# An antibody Fv against a Chromatiaceae FeoA-like protein

## The starting interface

The target was a ferrous iron transporter FeoA-like domain-containing protein from Chromatiaceae, and the binder was an antibody Fv.

Target: MDQRVSTSLTLAQLPVGACAVVTRIVGGHELHRKLRGLGIRLGTELRVEHRRGSGLVVSAGNTRIALGGGIVEKLTVSRLDQPS

Starting design: VH: EVKLHQSGAELVNPGASVKISCKAPGYTSNSFLMEWVKQRPGHGLEWIGEINTGFGRTNYNEKFKDKATFTADTSSNTAYMQLSSLTSDDSAVYYCAKGFFVYWGQGTTVTVSS VL: DIELTQSPSSMYASLGERVTITCKASQDIDEYLNWFQQKPGKSPKTLIYHAAFLEDGVPSRFSGSGSGQDYSLIISSLEFEDMGIYYCLQYDSLPFTFGGGTKLELK

Folding the sequences together gives this model.
């Protein structure tokens, strides 16, 4: 097995305040369509604003978006902010 | 609208190195994910690799691991790709892309002369 | 590495024709495939992501379909500005790889 540095994270795993870019959406066409209606697509940059139960409130640009726990686990991201 | 600006064309000797810059605006953080792509005439597009400056993490296409080195300056929102030990096979147009291939730079032509 | 084979490598088509370009992957890539257009002298431009979803600003005459190993880009009625080279990209597995391209020329 190669030993590449892993950057594979889900949005669910990010702490409040983290910024990330969506690199993959794991799901069928209905999930992709729903997320696109919310302004979330491949390449969207997000900031985690709050936790809410198993889900998150994120911002994409000037828009705040509430995402349920089942959805946040299906967004693969690359984290953009440095953990200090 | 994200606009990426790459450094200008390079004419270089075999065996030399060149460093291409790609400047992007930073809107959500001072770190970014940048893709690098090579295009030779008649050979289409090749993914060279990517850099995530937030963690200093890179993924190189194995084909390019001894050719390309990625760095970045987050204070100026600029990514760099250095190409080393240049040969005629390295003559190409090189692109940067941000937002996971959504926004592309204008390209930098590198010509390796004899 | 996942190999993407595009067909045809080049073609001529008339204005108003339906054009189909295919991209076949060497293994199942689960719709993690994007399509790009590159006009002469320009950078690549994303047309379609995740096999079927149009990028903002892309005319509705473009569509994408496919699953598993077999993917298609369709132009329902060819326009003059559609001339150029079309590429598929898979991002299912590292390294990411592009198809060899399809050059589309008007006749």
């Amino acid at each position: 097995m190669d030993q590449r540095v892993s950057t594979s994270l889900t949005l669910a795993q990010l702490p409040v305040g983290a910024c990330a870019v969506v690199t993959r959406i794991v799901g069928g066409h209905e999930l992709h369509r729903k997320l696109r209606g919310l302004g979330i697509r491949l390449g969207t940059e997000l900031r985690v604003e709050h936790r809410r139960g198993s889900g998150l409130v994120v911002s994409a640009g000037n828009t705040r978006i509430a995402l349920g726990g089942g959805i946040v686990e299906k967004l693969t991201v690359s984290r953009l902010d440095q953990p200090s | 609208e994200v606009k990426l600006h790459q450094s200008g064309a390079e004419l270089v000797n075999p065996g030399a190195s060149v460093k291409i810059s790609c400047k992007a605006p930073g809107y959500t953080s001072n770190s970014f994910l940048m893709e690098w792509v090579k295009q030779r005439p008649g050979h289409g597009l090749e993914w060279i690799g990517e850099i995530n400056t937030g963690f200093g993490r890179t993924n190189y296409n194995e084909k390019f691991k001894d050719k390309a080195t990625f760095t970045a300056d987050t204070s100026s929102n600029t990514a760099y790709m250095q190409l080393s030990s240049l040969t005629s096979d390295d003559s190409a147009v090189y692109y940067c892309a941000k937002g996971f291939f959504v926004y592309w730079g204008q390209g930098t032509t590198v010509t390796v002369s004899s | 590495d996942i190999e993407l084979t595009q067909s045809p490598s080049s073609m001529y088509a008339s204005l108003g024709e339906r054009v189909t370009i295919t991209c076949k992957a060497s293994q199942d890539i689960d719709e993690y495939l994007n399509w790009f257009q590159q006009k002469p002298g320009k950078s690549p431009k994303t047309l379609i992501y995740h096999a079927a979803f149009l990028e903002d600003g892309v005319p509705s005459r473009f569509s994408g379909s496919g699953s598993g190993q077999d993917y298609s880009l369709i132009i329902s009625s060819l326009e003059f500005e559609d001339m150029g080279i079309y590429y598929c990209l898979q991002y299912d597995s590292l390294p990411f790889t592009f198809g060899g391209g399809t050059k589309l020329e008007l006749k």

All structures and outcomes were computed, with each effect judged by comparing predicted interfaces, and nothing was measured. Residues are numbered sequentially along each chain, not by an antibody scheme.

The heavy chain lay across the target's strands. Heavy-chain Leu33 rested on Val21, Lys98 formed a salt bridge with Glu45, and Phe100 lay against Thr23 and Leu42, while CDR-H2 reached the target's tail around Arg79. On the other side, light-chain Tyr32 met the target's Arg24, Phe53 covered the helical His29 and His32, and Glu55 and Asp56 paired with Arg41 and Arg36.

Each trial was compared with the reference, the best design up to that point.

## CDR-H2 and the light-chain rim

Trial 1 put asparagine in place of heavy-chain Gly54, and the Fv was predicted to bind far less strongly. The glycine had only grazed the target's Leu80 to Pro83, and the variant could not be placed reliably. The loop may need glycine's small size or backbone freedom.

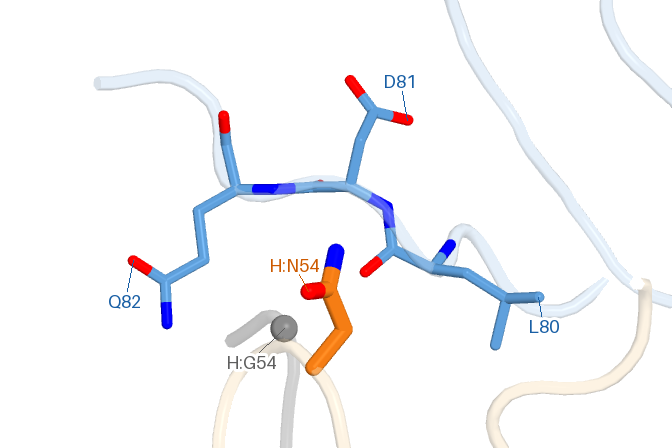
Asparagine in place of heavy-chain Gly54, laid onto the earlier pose near target Leu80, Asp81 and Gln82, with the old side chain gray, the new one orange and target residues blue. The close-ups each come from a single predicted structure, whose polar contacts are dashed; the text goes by what most predictions agree on, which may be fewer bonds.

In trial 2, methionine in place of heavy-chain Phe55 produced no net change in predicted binding. It kept the contact with the target's Arg79 and traded Pro83 for Gln82, suggesting that the ring was dispensable.

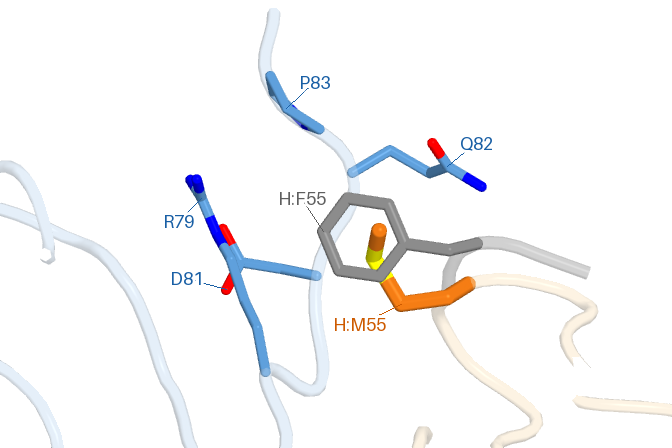
Methionine in place of heavy-chain Phe55, beside target Arg79, Gln82 and Pro83.

After trial 3 introduced leucine in place of heavy-chain Phe55, with tryptophan, arginine and isoleucine in place of light-chain Phe53, Tyr91 and Leu94, modelled binding deteriorated. Each new side chain found the target, but the pose moved. Heavy-chain Leu33 left the target's Val21 and Phe100 left Leu42, hydrophobic losses that may have outweighed the additions.

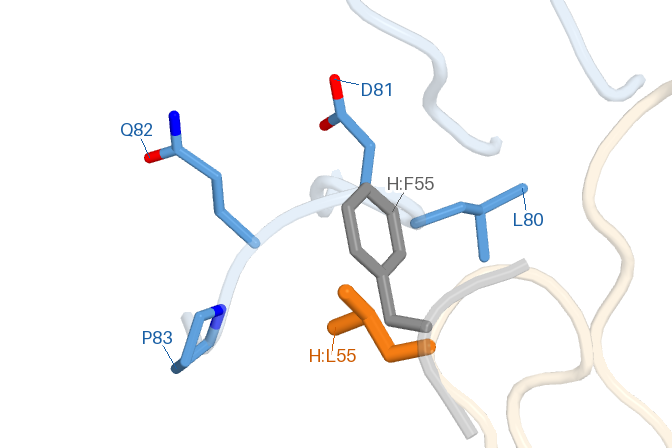
Leucine in place of heavy-chain Phe55 near target Asp81 and Gln82, with the old binder laid onto the new pose.

With glutamine and aspartate in place of light-chain Glu31 and Ala52 in trial 4, the Fv was expected to bind about as strongly. Position 31 lost its hydrogen bond to the target's His29 while Asp52 settled against that histidine, possibly compensating.

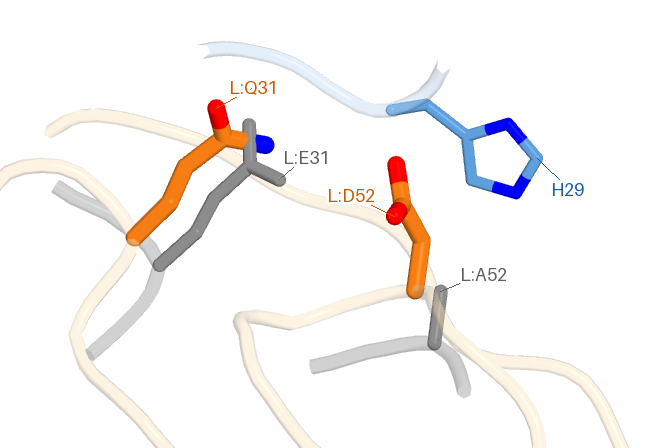
Glutamine and aspartate in place of light-chain Glu31 and Ala52, around target His29.

In trial 5, alanine and asparagine in place of heavy-chain Ser31 and Phe55 produced a predicted gain, and the variant became the reference. Ala31 stayed against the target's Leu80 without serine's hydrogen bond, and Asn55 kept Pro83 but released Arg79. Those losses do not explain the gain, though new contacts elsewhere might: light-chain Phe53 reached the target's Arg33, and Asp92 formed a salt bridge with Arg24.

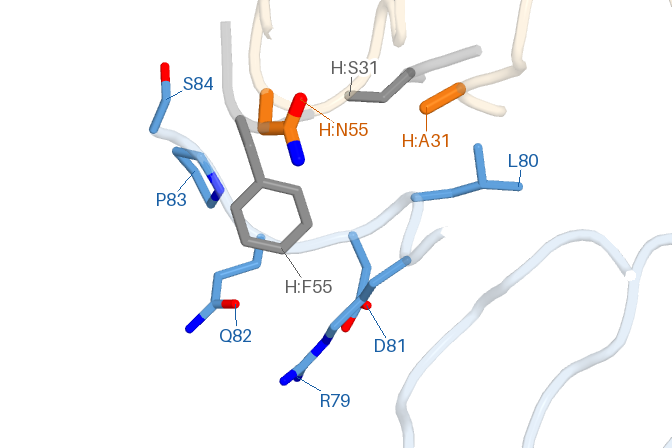
Alanine and asparagine in place of heavy-chain Ser31 and Phe55, along target Arg79 to Ser84.

## CDR-H3 and the surface around target Leu42

After trial 6 put asparagine in place of heavy-chain Gly99, computed binding improved, and this substitution was carried forward. Glycine had hardly reached the target's Leu42 and Gly43, whereas asparagine sat against Gly43, and nearby heavy-chain Val102 now met Arg41. A modest polar side chain probably filled a gap over the backbone that a target glycine leaves exposed.

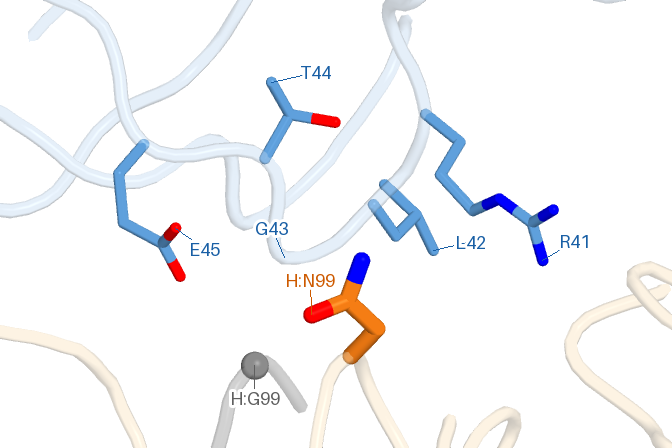
Asparagine in place of heavy-chain Gly99, facing target Arg41 to Glu45.

Trial 7 put lysine and threonine in place of heavy-chain Arg57 and Val102, and glutamate and leucine in place of light-chain Tyr32 and Tyr91; the Fv was predicted to bind far less strongly. No dependable pose emerged. Both tyrosines had covered the target's Leu42, and Tyr32 had also lain against Arg24 and hydrogen-bonded to the Ile25 backbone. Its loss was a plausible cause, though not isolated.

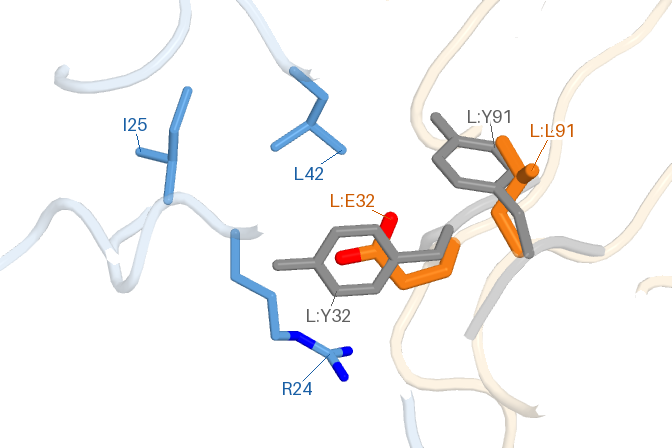
Glutamate and leucine in place of light-chain Tyr32 and Tyr91, laid onto the earlier pose near target Arg24, Ile25 and Leu42.

In trial 8, tyrosines in place of heavy-chain Asn52 and Arg57, with glutamates in place of light-chain Tyr32 and Tyr49, produced a large predicted loss. The glutamates formed salt bridges with the target's Arg24 and Arg36, and the new tyrosines reached Ser6. However, the Fv shifted, and heavy-chain contacts with the target's Glu45 and Thr23 were lost. Charge pairing may have been a poor exchange for broad aromatic contact.

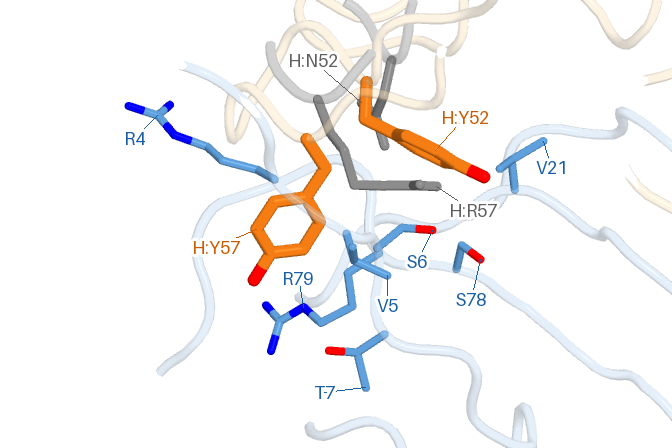
Tyrosines in place of heavy-chain Asn52 and Arg57, near target Val5, Ser6, Ser78 and Arg79.

After trial 9 put alanine, tryptophan and glutamate in place of heavy-chain Phe32, Leu33 and Val102, and methionine in place of light-chain Tyr91, modelled binding deteriorated sharply. The original residues had met the target's Glu45, Val21, Arg41 and Leu42, respectively. With the variant's placement uncertain, crowding by tryptophan at Val21 was only one possible explanation.

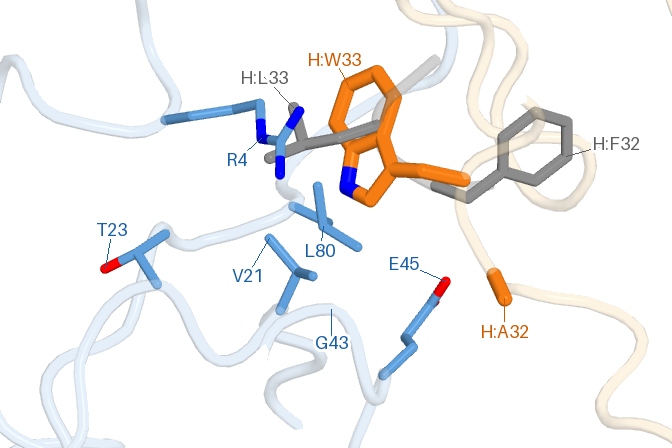
Alanine and tryptophan in place of heavy-chain Phe32 and Leu33, with target Val21, Thr23 and Glu45.

With valine, asparagine, leucine and isoleucine in place of heavy-chain Asn52, Arg57, Phe100 and Val102 in trial 10, the Fv was expected to bind more strongly, and it became the reference. Val52 exchanged a hydrogen bond to the target's Arg79 backbone for nonpolar contact with Leu80. Leu100 preserved the contacts with Thr23, Leu42 and Gly43, Ile102 extended to Gly43, and Asn57 made no lasting contact. Heavy-chain Asn55 also gained a hydrogen bond to the target's Asp81 backbone. The aliphatic side chains may have fitted better, but no substitution could be credited alone.

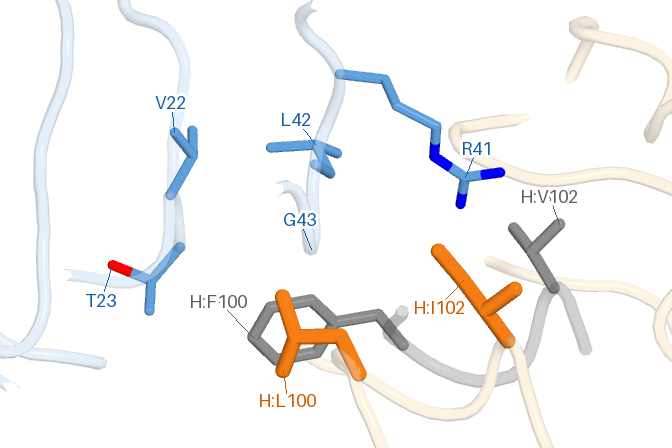
Leucine and isoleucine in place of heavy-chain Phe100 and Val102, near target Thr23, Arg41, Leu42 and Gly43.

## The target's tail, helix and Arg24 flank

In trial 11, asparagine, tyrosine and asparagine in place of heavy-chain Leu33, Val52 and Gly54, with tyrosine in place of light-chain Phe53, produced a large predicted loss. Tyr53 hydrogen-bonded to the target's His29 but left Arg33, and Tyr52 added contact with Ser78. Asn33 scarcely reached Val21, and heavy-chain Asn55 lost its hold on the tail. Asn54, damaging on its own in trial 1, was a likely contributor.

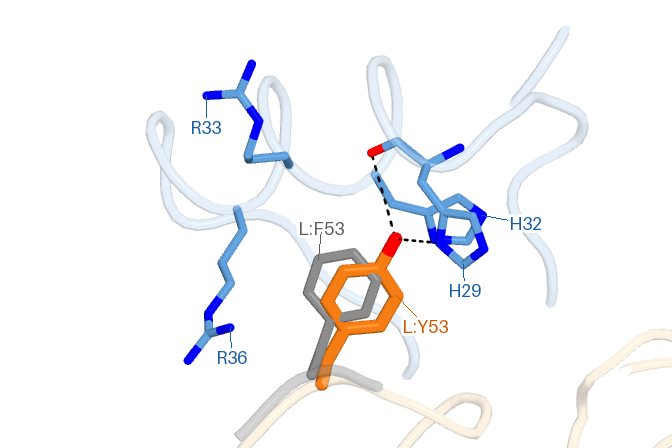
Tyrosine in place of light-chain Phe53, beside target His29, His32, Arg33 and Arg36.

After trial 12 put serines in place of heavy-chain Asn30 and Ala31, and aspartate and tyrosine in place of light-chain Ala52 and Asp92, computed binding remained comparable. Ser31 regained its hydrogen bond to the target's Leu80 backbone, Asp52 bonded to His29, and position 30 stayed clear. Tyr92 lost the salt bridge with Arg24 but lay against it and kept the backbone hydrogen bond, so the exchanges may have balanced.

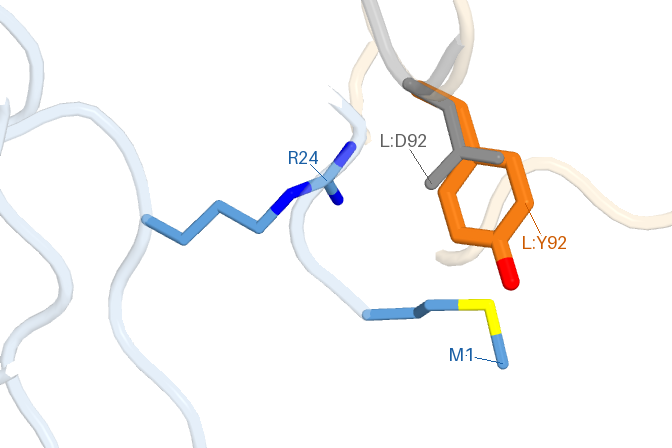
Tyrosine in place of light-chain Asp92, with target Met1 and Arg24.

Trial 13 put aspartate in place of heavy-chain Asn55, and tyrosine, proline and aspartate in place of light-chain Glu31, Tyr32 and Ser93; the Fv was predicted to bind far less strongly. The pose moved, and none of the new light-chain residues held the target. Asp55 lost the hydrogen bonds to the target's Arg79 and Asp81 backbone, perhaps because its side chain cannot donate them. Losing Tyr32 was again a suspect.

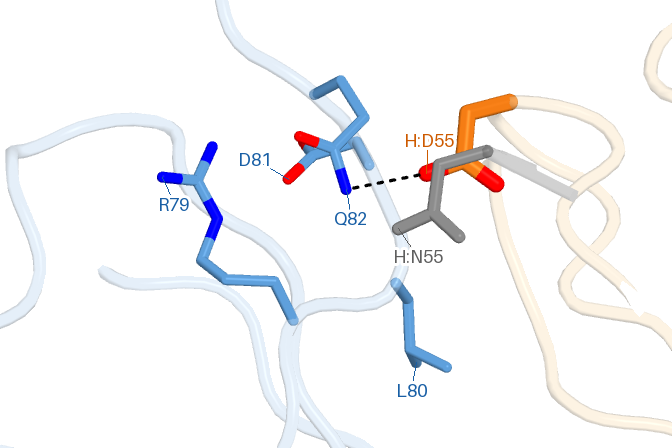
Aspartate in place of heavy-chain Asn55, beside target Arg79 to Gln82.

In trial 14, glutamine, serine, lysine and serine in place of light-chain Asp30, Glu31, Tyr91 and Asp92 produced no net change in predicted binding. The salt bridges to the target's Arg24 disappeared, as did position 31's bond to His29 and position 91's contact with Leu42. Ser92 kept the backbone hydrogen bond to Arg24. The lost contacts appeared dispensable, which made Tyr91 a less likely culprit in earlier losses.

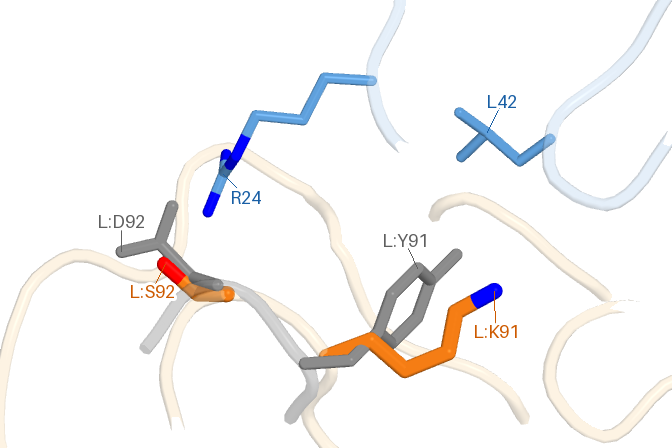
Lysine and serine in place of light-chain Tyr91 and Asp92, near target Arg24 and Leu42.

After trial 15 put leucine in place of heavy-chain Ile102 and valine in place of light-chain Leu94, modelled binding remained comparable. Leu102 loosened from the target's Arg41 and Gly43. Val94 kept the contact with Val5 and the backbone hydrogen bond to Gln3, which needs no particular side chain.

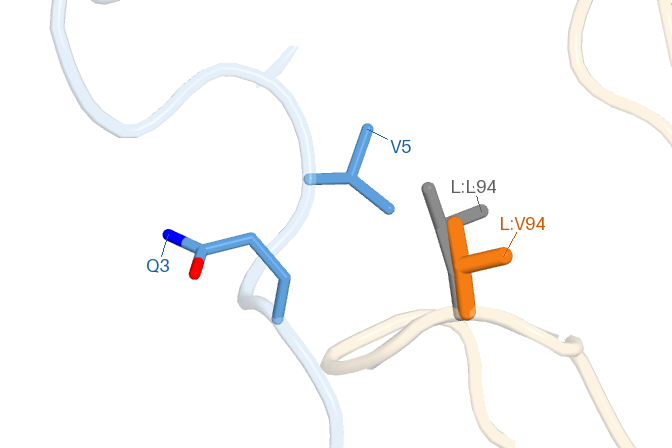
Valine in place of light-chain Leu94, beside target Gln3 and Val5.

With threonine in place of heavy-chain Asn30 in trial 16, the Fv was expected to bind about as strongly. Neither residue made lasting contact with the target, consistent with a position outside the interface.

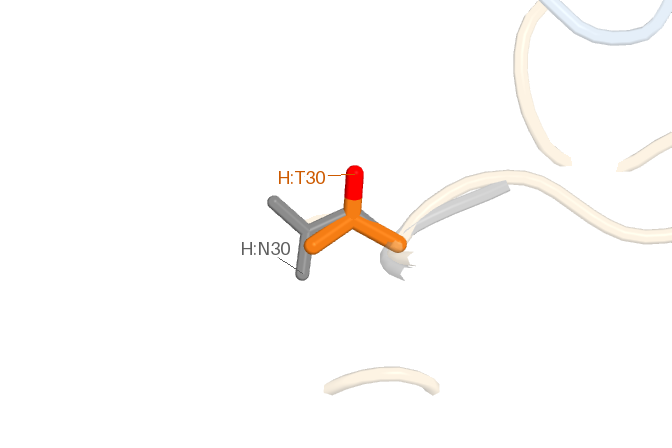
Threonine in place of heavy-chain Asn30, with no target residue close enough to be drawn.

## The resulting interface

The best design came from trial 10, with a confidently modelled interface and far better predicted binding than the start. It carried heavy-chain Ala31, Val52, Asn55, Asn57, Asn99, Leu100 and Ile102, and an unchanged light chain.

Final design: VH: EVKLHQSGAELVNPGASVKISCKAPGYTSNAFLMEWVKQRPGHGLEWIGEIVTGNGNTNYNEKFKDKATFTADTSSNTAYMQLSSLTSDDSAVYYCAKNLFIYWGQGTTVTVSS VL: DIELTQSPSSMYASLGERVTITCKASQDIDEYLNWFQQKPGKSPKTLIYHAAFLEDGVPSRFSGSGSGQDYSLIISSLEFEDMGIYYCLQYDSLPFTFGGGTKLELK

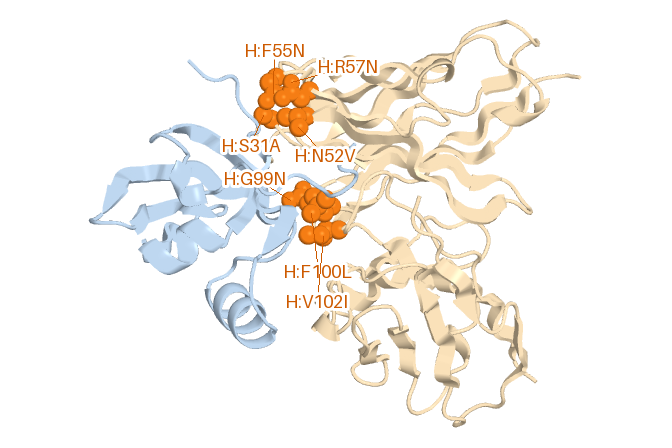
The final complex, with the target pale blue, the binder pale orange and side chains that differ from the start as orange spheres.

The predictions favored moderate aliphatic side chains at heavy-chain positions 33, 52, 100 and 102, facing the target's Val21, Leu80, Thr23, Leu42 and Gly43. They also favored asparagine at heavy-chain 99 over Gly43, the clearest single gain, and accommodated it at 55 along the tail's backbone. The best design retained light-chain aromatics at 32, 49 and 53 against the target's Arg24, Arg36 and helical histidines. Salt bridges from heavy-chain Lys98 to target Glu45, and from light-chain Glu55 and Asp56 to Arg41 and Arg36, persisted but were never tested.

Heavy-chain 30 and light-chain 30, 31, 91, 92 and 94 tolerated some change. The predictions argued most directly against asparagine in place of heavy-chain Gly54. Less certainly, since these came only in combinations, they argued against tyrosine at heavy-chain 52 and against replacing heavy-chain Leu33 or light-chain Tyr32, even where a new salt bridge resulted.